How does an antibody grip a surface crowded with charge? This site on a glutaredoxin family protein mixes glutamate, lysine and arginine with scattered nonpolar side chains, spread over helices, strands and loops. Burying polar groups costs them their water, so a binder has to offer both chemical partners and a close fit.

Target sequence: MGKRVIIYSKDTCYYCTKAKKFLEELGVEYTELNVNQHPKAYKEIRSKTGTKGVPQLVIGEETVVGFNPDLIREKLEG

Starting antibody Fv: VH: QVQLQQPGAELVKPGASVKLSCKASGYTFTIGNMNWVKQRPGQGLEWIGNIIPKIRGTNYNEKFKRKATLTVDTSSSTAYMQLSSLTSDDSAVYYCVRPNVSGDGLEYWGQGTLVTVSA VL: DIVMTQAAPSVSVTPGESVSISCRSSKSYLEVLLELFLYWFLQRPGQSPQLLIYRLSNRASGVPDRFSGSGSGTAFTLRISRVEAEDVGVYYCLQGVSPPATFGAGTKLELK

The predicted pose of the binder on its target:
């Protein structure tokens, strides 16, 4: 709640797995949205970021495309 | 089972500060975040902010940024909120609240601490 | 900040009948994402708030199936069928995506 972390993912996605493990190592709770189960939300995030593919993360009001641990940590440490 | 223990009441004077505690048990304290919510008597709920205990990352509602300071003591699994420069507007029940293990919702609520600011 | 509006401050219902409680969000940058992270709470008199519905339509553990959540875009509804005395209290919606997290002002459910 508050600064929610949402990860758009697929079942067989190497960098999605790495992103989730990185968040877990930081003690950060996140919600996983499987893009096959949430096609409207996936269409929305692709429209906003201009990027196809996963992972894509929403952290508060910001987005992070791909697994970028330095940027993810920066957004979590307000 | 998740439990959040808060003291029942605090009586404080205007202009002082108070530090509210929230002792957590039944889960790994360093996983997830701890939220704080204000409720004035007979009124609605306001989210104050949260803290990620492991990295001590904080996120505040701008309305409370100059009023509240969130901290944790991971060795005692305790979250704290300090309220400064107390006025009668700060008289309220303050809840600590955490999401479930999936990060969904504010599922686990403490019983609340009633703060009364009185001369 | 996202404003959550519960237009009705109270609703009255005859025991055994159904009632709906409405909540509307102000415009969100990620509208679809916001509706996926909409929550409902009940605060019974003298108690802490209790989570009823998480992520738009999922009932929290122990919440009976006569509670249901729905909505899309900016308009959301909590429906309570077969209202019972223990349903009396104040109902709050919450958006949990765009910080700060914001609650509606609440709708008090009363029995006729």
């Amino acid at each position: 709640m508050g600064k929610r972390v949402i990860i758009y993912s697929k079942d067989t996605c190497y960098y999605c797995t790495k992103a989730k493990k990185f968040l877990e190592e930081l003690g950060v709770e996140y919600t996983e949205l499987n893009v096959n189960q949430h096609p409207k939300a996936y269409k929305e995030i692709r429209s906003k970021t201009g990027t196809k593919g996963v992972p894509q993360l929403v952290i508060g009001e910001e987005t992070v495309v791909g697994f970028n641990p330095d940027l993810i940590r920066e957004k979590l440490e307000g | 089972q998740v439990q959040l223990q808060q003291p029942g009441a605090e009586l404080v004077k205007p202009g002082a500060s108070v530090k509210l505690s929230c002792k957590a048990s039944g889960y790994t304290f360093t996983i997830g975040n701890m939220n704080w919510v204000k409720q004035r008597p007979g009124q609605g709920l306001e989210w104050i902010g949260n803290i990620i205990p492991k990295i001590r990352g904080t996120n505040y509602n701008e309305k409370f940024k100059r009023k509240a300071t969130l901290t944790v003591d991971t060795s005692s699994s305790t979250a704290y909120m300090q309220l400064s420069s107390l006025t009668s507007d700060d008289s309220a029940v303050y809840y600590c609240v955490r999401p479930n293990v999936s990060g969904d919702g504010l599922e686990y609520w403490g019983q609340g601490t009633l703060v009364t600011v009185s001369a | 900040d996202i404003v959550m509006t519960q237009a009705a401050p109270s609703v009255s219902v005859t025991p055994g009948e159904s009632v709906s409680i409405s909540c509307r969000s102000s415009k969100s940058y990620l509208e679809v994402l916001l509706e996926l992270f909409l929550y409902w709470f009940l605060q019974r008199p003298g108690q802490s708030p209790q989570l009823l519905i998480y992520r738009l339509s999922n009932r929290a553990s122990g919440v009976p199936d006569r509670f249901s959540g729905s909505g899309s875009g900016t308009a959301f509804t909590l429906r309570i069928s077969r209202v019972e005395a223990e349903d009396v209290g104040v109902y709050y919606c919450l958006q949990g995506v765009s910080p700060p997290a914001t609650f509606g002002a609440g709708t008090k459910l009363e029995l006729k």

Structures and outcomes here are all computed rather than measured, so every verdict on binding is a prediction. Residues are numbered sequentially along each chain, not by an antibody scheme, and binder residues are marked VH or VL. Each design is built on and compared with the template, the best design so far.

## Design 1

Is VL L33→K + VL P99→S a gain-of-affinity change? No, predicted affinity falls sharply.

In the template, VL L33 in CDR-L1 rests against target I6 and V58, and its backbone hydrogen-bonds to target E44. VL P99 in CDR-L3 lies against target G60 and E61. The variant cannot be placed reliably. A lysine charge in a nonpolar patch is a plausible cause, though the edits are not separated.

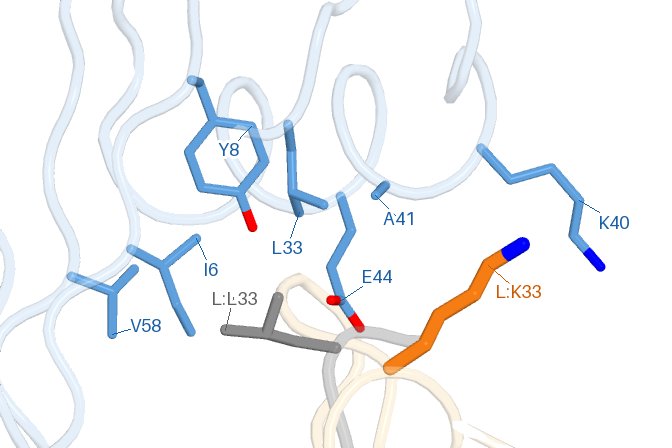
VL L33→K near target I6, E44 and V58, with the variant laid onto the earlier pose (old side chain gray, new one orange, target residues blue). Here and below, any dashes link polar atoms that lie close in one sampled model; some don't hold up in repeat predictions, and the text doesn't count them.

## Design 2

After VH G103→Y, how well does this binder bind? It is predicted to bind about as well as before.

The backbone of this CDR-H3 glycine hydrogen-bonds to target R4, whereas tyrosine makes no lasting contact. That bond appears dispensable, and the ring finds nothing to hold. The template stays.

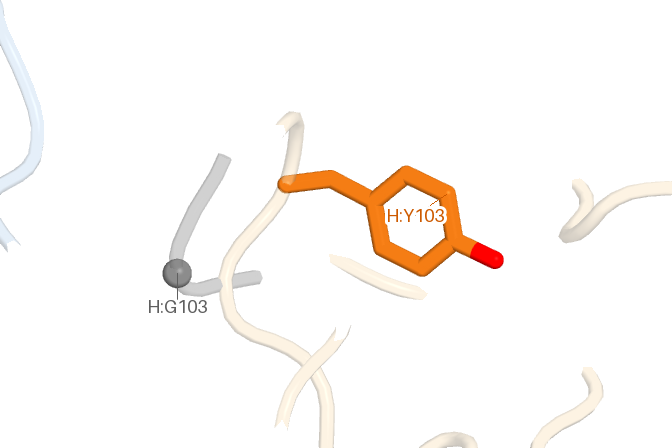
VH G103→Y, with the old binder laid onto the new pose and no target residue near enough to draw.

## Design 3

What would you expect from VL Y29→K + VL G96→K? Expect weaker binding.

VL Y29 in CDR-L1 leans on target K48 and hydrogen-bonds to it through the backbone. The backbone of VL G96 in CDR-L3 bonds to target R4. The variant's pose is too uncertain to read, but both lysines land where the template meets a positive residue, so repulsion may contribute.

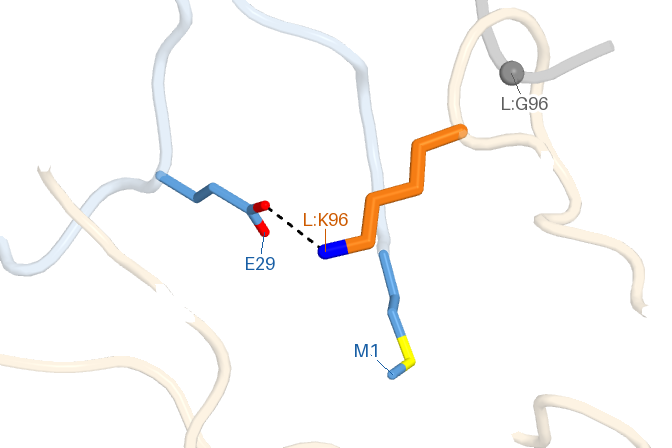
VL G96→K with target M1 and E29.

## Design 4

How does VH I31→F + VH N35→R change affinity for the target? The model predicts that it lowers affinity.

Both positions are in CDR-H1. VH I31 grazes target G27 and E29, and VH N35 grazes target M1 and G2. No dependable pose emerges for the variant. Either larger side chain could crowd the interface, and arginine would also bring positive charge near the target's amino terminus.

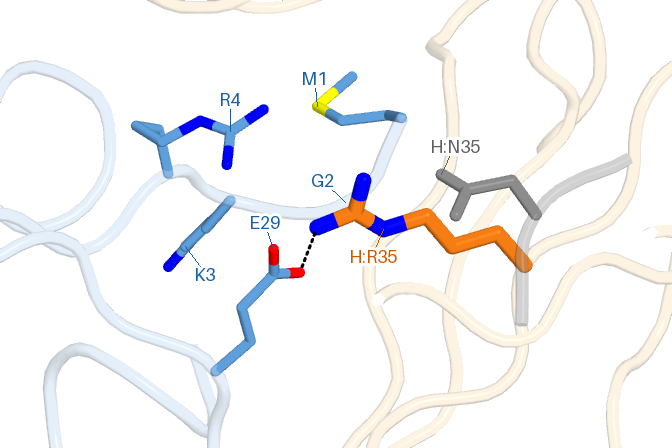
VH N35→R with target M1, G2, K3, R4 and E29.

## Design 5

Is VL A101→P something I'd regret ordering, binding-wise? Not really; predicted binding is unchanged.

This CDR-L3 alanine sits against target M1. Proline keeps that contact and reaches target G2 as well. The ring seems to fit, but the added contact brings no clear benefit, and alanine stays.

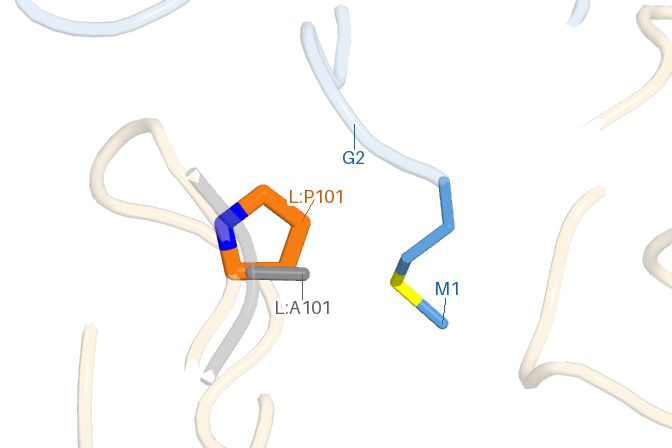
VL A101→P with target M1 and G2.

## Design 6

Does VH I31→P + VL F37→Y give a gain of affinity? No, the predicted loss is large.

VH I31 only skims target G27 and E29, while VL F37 in CDR-L1 is seated against target R4, I6 and T31. The variant has no trustworthy pose. Proline could distort CDR-H1, or the tyrosine hydroxyl could be buried without a partner; this pair cannot tell us which.

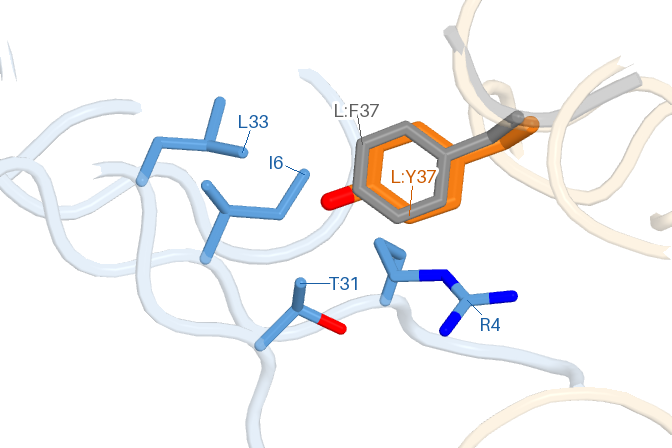
VL F37→Y with target R4, I6, T31 and L33.

## Design 7

After VH G32→D + VL G96→S, how well does this binder bind? Far less well, by prediction.

Both glycines work through the backbone: VH G32 in CDR-H1 bonds to the backbone of target G27, and VL G96 to target R4. The model cannot settle on a pose for the variant. Such close approaches may leave little room for side chains, which would also fit design 3, although neither glycine is edited alone.

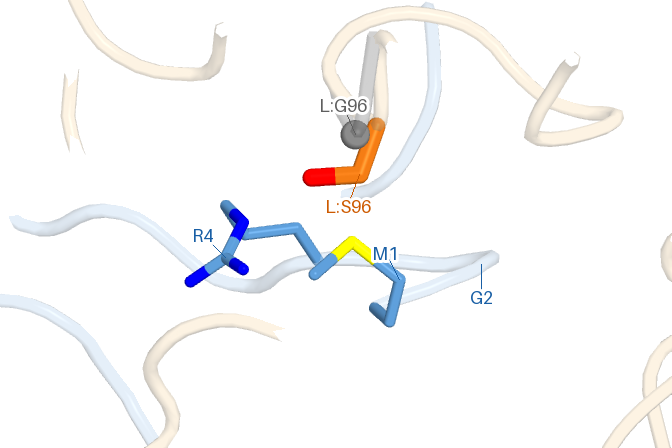
VL G96→S near target M1, G2 and R4, with the variant laid onto the earlier pose.

## Design 8

What would you expect if VH G57→V were tested against the target? Expect much stronger binding.

This CDR-H2 glycine only brushes target L76. Valine settles against the neighboring helix residue, target E77. It probably fills empty space along the glutamate's nonpolar stem, and its branching may also steady the loop. As the only edit, it earns the credit, and this design becomes the template.

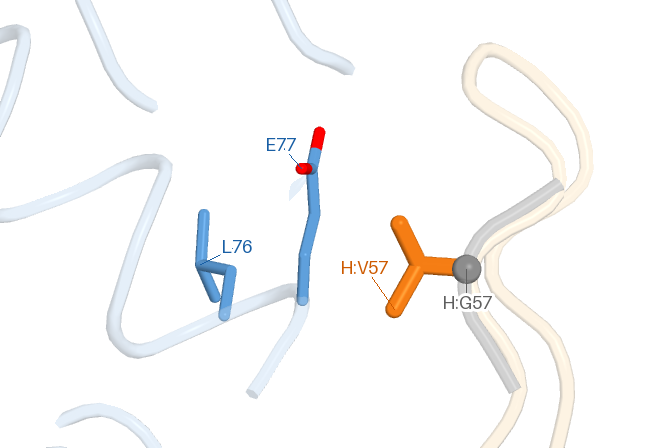
VH G57→V with target L76 and E77.

## Design 9

How does VH N33→S + VL P99→S change affinity? It raises the predicted affinity.

VH N33 in CDR-H1 hydrogen-bonds to target E29 through its backbone. Serine keeps that bond and adds one from its hydroxyl, a good partner for a carboxylate. VL S99 gives up proline's contacts with target G60 and E61 and only skims target G2.

Elsewhere, VH W47 meets target M1, VH P99 meets target E29, and VL L36 meets target L33. VH K54 leaves target G27, and the salt bridges from VH R98 to target E29 and from VH D104 to target R4 disappear.

The hydroxyl bond is an attractive explanation, but it is not isolated. Both edits join the template, and serine's acceptance at VL 99 casts more suspicion on the lysine in design 1.

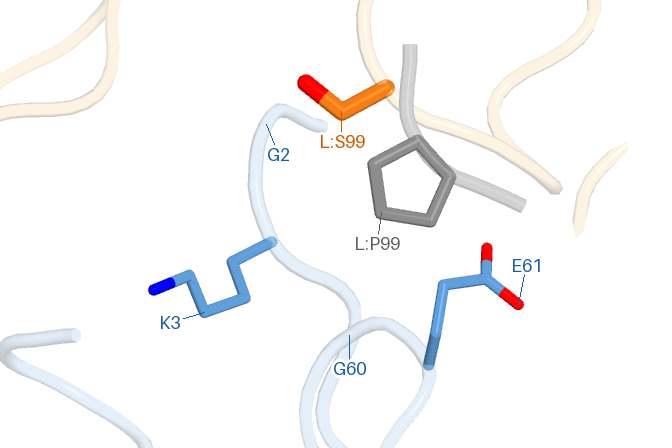
VL P99→S with target G2, K3, G60 and E61.

## Design 10

Would I regret ordering VH N35→G + VL L33→F? Probably; modelled binding gets worse.

Glycine loses the light touch of VH N35 on target M1, and VH W47 parts from target G2. VL L33, which now merely grazes target R4, becomes a ring pressed against target R4 and I6. Loosening around the target's amino terminus may outweigh that added contact, or the ring may itself fit poorly.

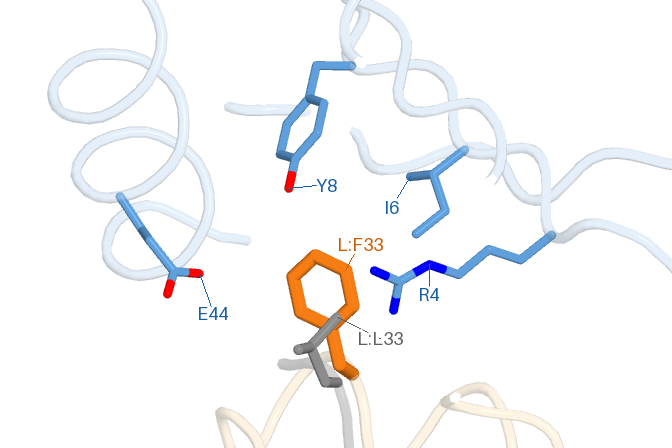
VL L33→F with target R4, I6, Y8 and E44.

## Design 11

Is VH G103→A + VL L30→E a gain-of-affinity change? No, predicted affinity holds about level.

VH G103 now brushes target E29, and alanine makes no stable contact. VL 30 in CDR-L1 skims target E44 as either leucine or glutamate. The like charges may be exposed enough for water to screen them. Neither edit is kept.

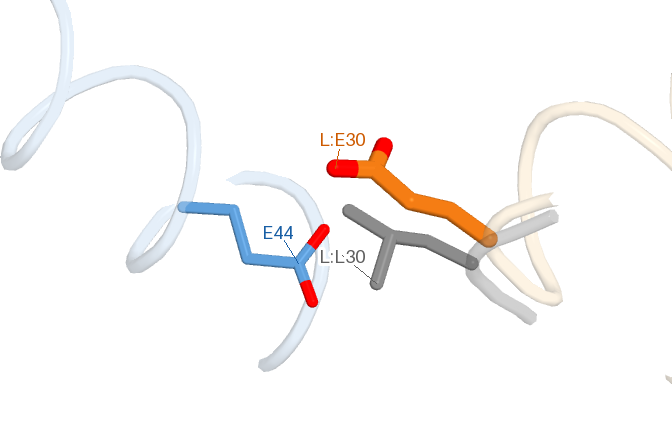
VL L30→E with target E44.

## Design 12

After VH N50→A + VL L36→G, how well does this binder bind? Less well than before, the model predicts.

VH 50 in CDR-H2 stays in faint contact with target M1 and G2. In CDR-L1, glycine removes the contact between VL L36 and target L33, while VL E31 moves up against target E44. A lost leucine pairing and approaching negative charges could explain the drop, though the VH edit may contribute.

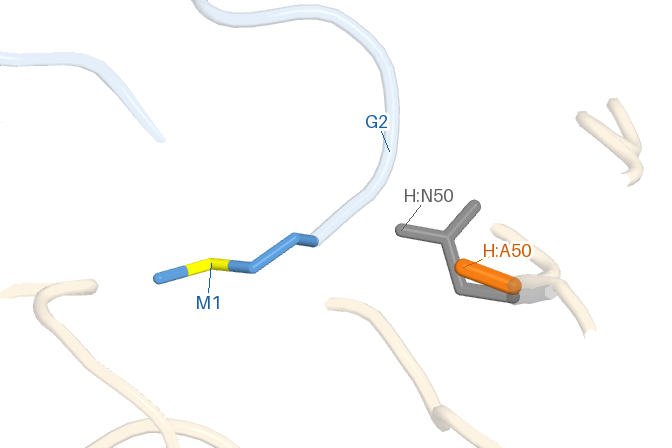
VH N50→A with target M1 and G2.

## Design 13

What would you expect from VH L106→Y + VL A101→G? Expect stronger binding.

Both original residues lie against target M1. Tyrosine in CDR-H3 keeps that contact and adds a hydrogen bond to the methionine's backbone. VL G101 trades alanine's contact for a backbone-to-backbone bond with the same residue.

Framework residues VH V37 and VL F103 now reach target M1 as VL Y39 releases it, and VL S99 settles against target G2. The methionine seems to sit deeper between VH and VL, with its side chain enclosed and its backbone satisfied. The edits share the credit and both enter the template.

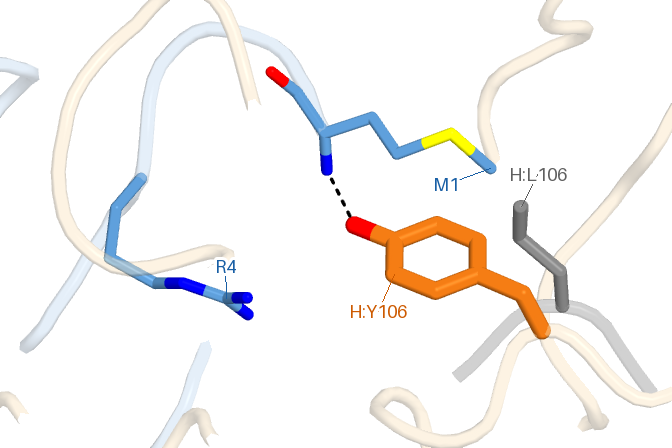
VH L106→Y with target M1 and R4.

## Design 14

How does VL E35→N change affinity? The prediction leaves it about unchanged.

Neither side chain at this CDR-L1 position keeps contact with the target, so removing the charge probably has little to act on. The template stays.

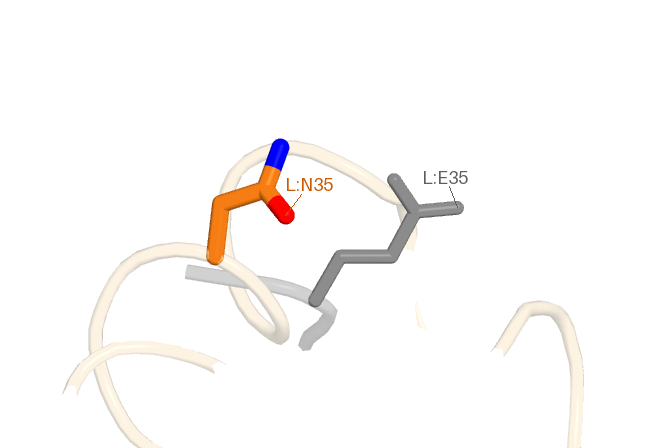
VL E35→N, with no target residue near enough to draw.

## Design 15

Is VH D104→L + VL L33→I an order I'd regret? Not really; computed binding is much the same.

VH D104 in CDR-H3 grazes target T31, and leucine makes no regular contact. VL L33 lightly touches target I6, Y8 and L33, whereas isoleucine brushes target R4. Only marginal contacts seem to be at stake, and neither edit is kept.

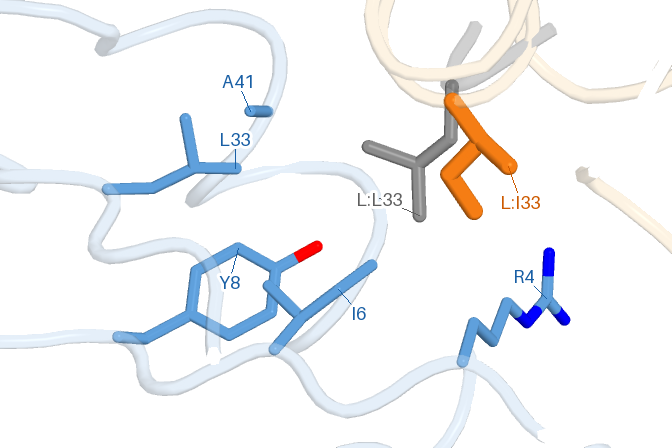
VL L33→I with target R4, I6, Y8, L33 and A41.

## Design 16

Does VH D104→L + VL A60→V gain affinity? No, predicted affinity is essentially unchanged.

Leucine again loses the slight contact with target T31, and VL 60 in CDR-L2 stays off the target either way. VL Y29 gains a hydrogen bond to target E61 without evident benefit. Together with design 15, this suggests the aspartate is dispensable. The template stays.

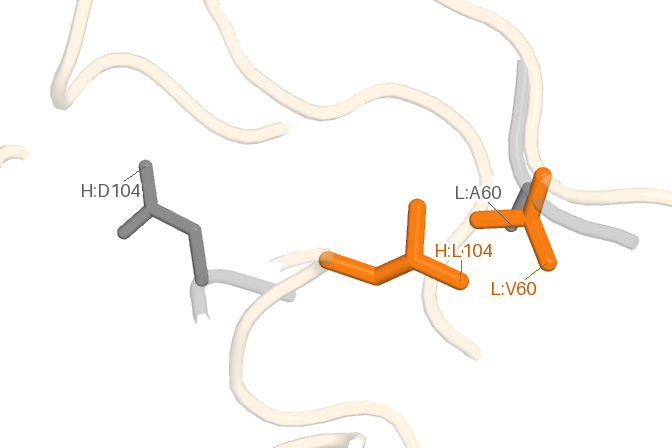
VH D104→L + VL A60→V, with the old binder laid onto the new pose and no target residue near enough to draw.

## Design 17

After VH G103→W + VL F37→R, how well does this binder bind? It is predicted to bind less well.

Tryptophan lies against target V28 and E29, where glycine only skimmed the glutamate. Arginine gives up the seat of VL F37 on target R4, I6 and T31 and merely brushes target V5 and T31. Since VH 103 tolerates tyrosine and alanine, the likelier cause is trading a well-seated ring for a positive charge near target R4, though tryptophan is not tested alone.

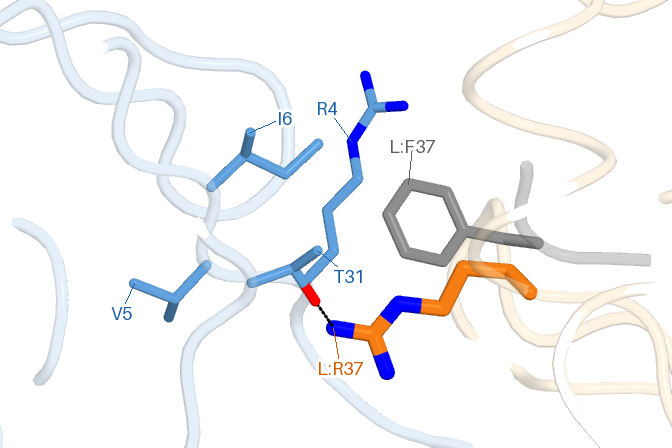
VL F37→R with target R4, V5, I6 and T31.

## What the target asks of a binder

The best overall is design 13, which carries VH N33→S + VH G57→V + VH L106→Y + VL P99→S + VL A101→G. Its modelled interface is confident, and its predicted binding is far stronger than the starting antibody's.

Final sequence: VH: QVQLQQPGAELVKPGASVKLSCKASGYTFTIGSMNWVKQRPGQGLEWIGNIIPKIRVTNYNEKFKRKATLTVDTSSSTAYMQLSSLTSDDSAVYYCVRPNVSGDGYEYWGQGTLVTVSA VL: DIVMTQAAPSVSVTPGESVSISCRSSKSYLEVLLELFLYWFLQRPGQSPQLLIYRLSNRASGVPDRFSGSGSGTAFTLRISRVEAEDVGVYYCLQGVSSPGTFGAGTKLELK

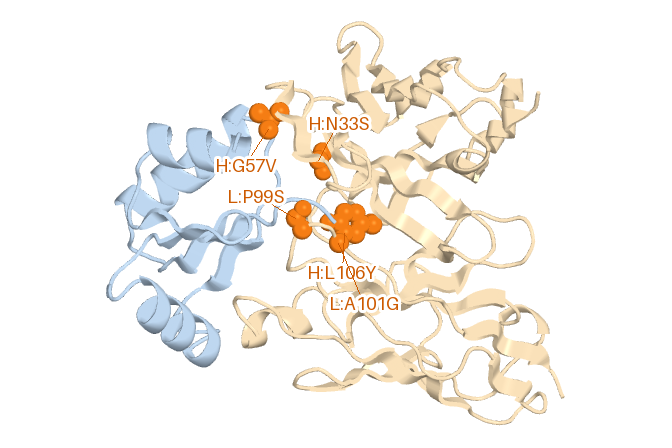
The whole final complex, with the target pale blue, the binder pale orange and side chains that differ from the start as orange spheres.

The predictions favor a pocket for target M1, lined by nonpolar and aromatic residues (VH V37, W47, V97 and Y106, and VL L94 and F103), with VH Y106 and VL G101 bonding to its backbone. Around it they favor a compact branched side chain at VH 57 against target E77, the only gain traced to a single edit, and a small hydroxyl at VH 33 for target E29.

They also favor keeping VL F37 on target R4, I6 and T31, VL L36 on target L33, and the backbone-bonding glycines VH G32 and VL G96, although this evidence comes from paired edits. VH 103, VH 104 and VL 35 offer little in the forms tried.

The changes to avoid, on these predictions, are new positive charges near the target's basic or nonpolar patches, side chains where backbones approach closely, and replacing VH N35 with arginine or glycine. Added contact alone does not ensure a better design, and losing salt bridges does not rule one out.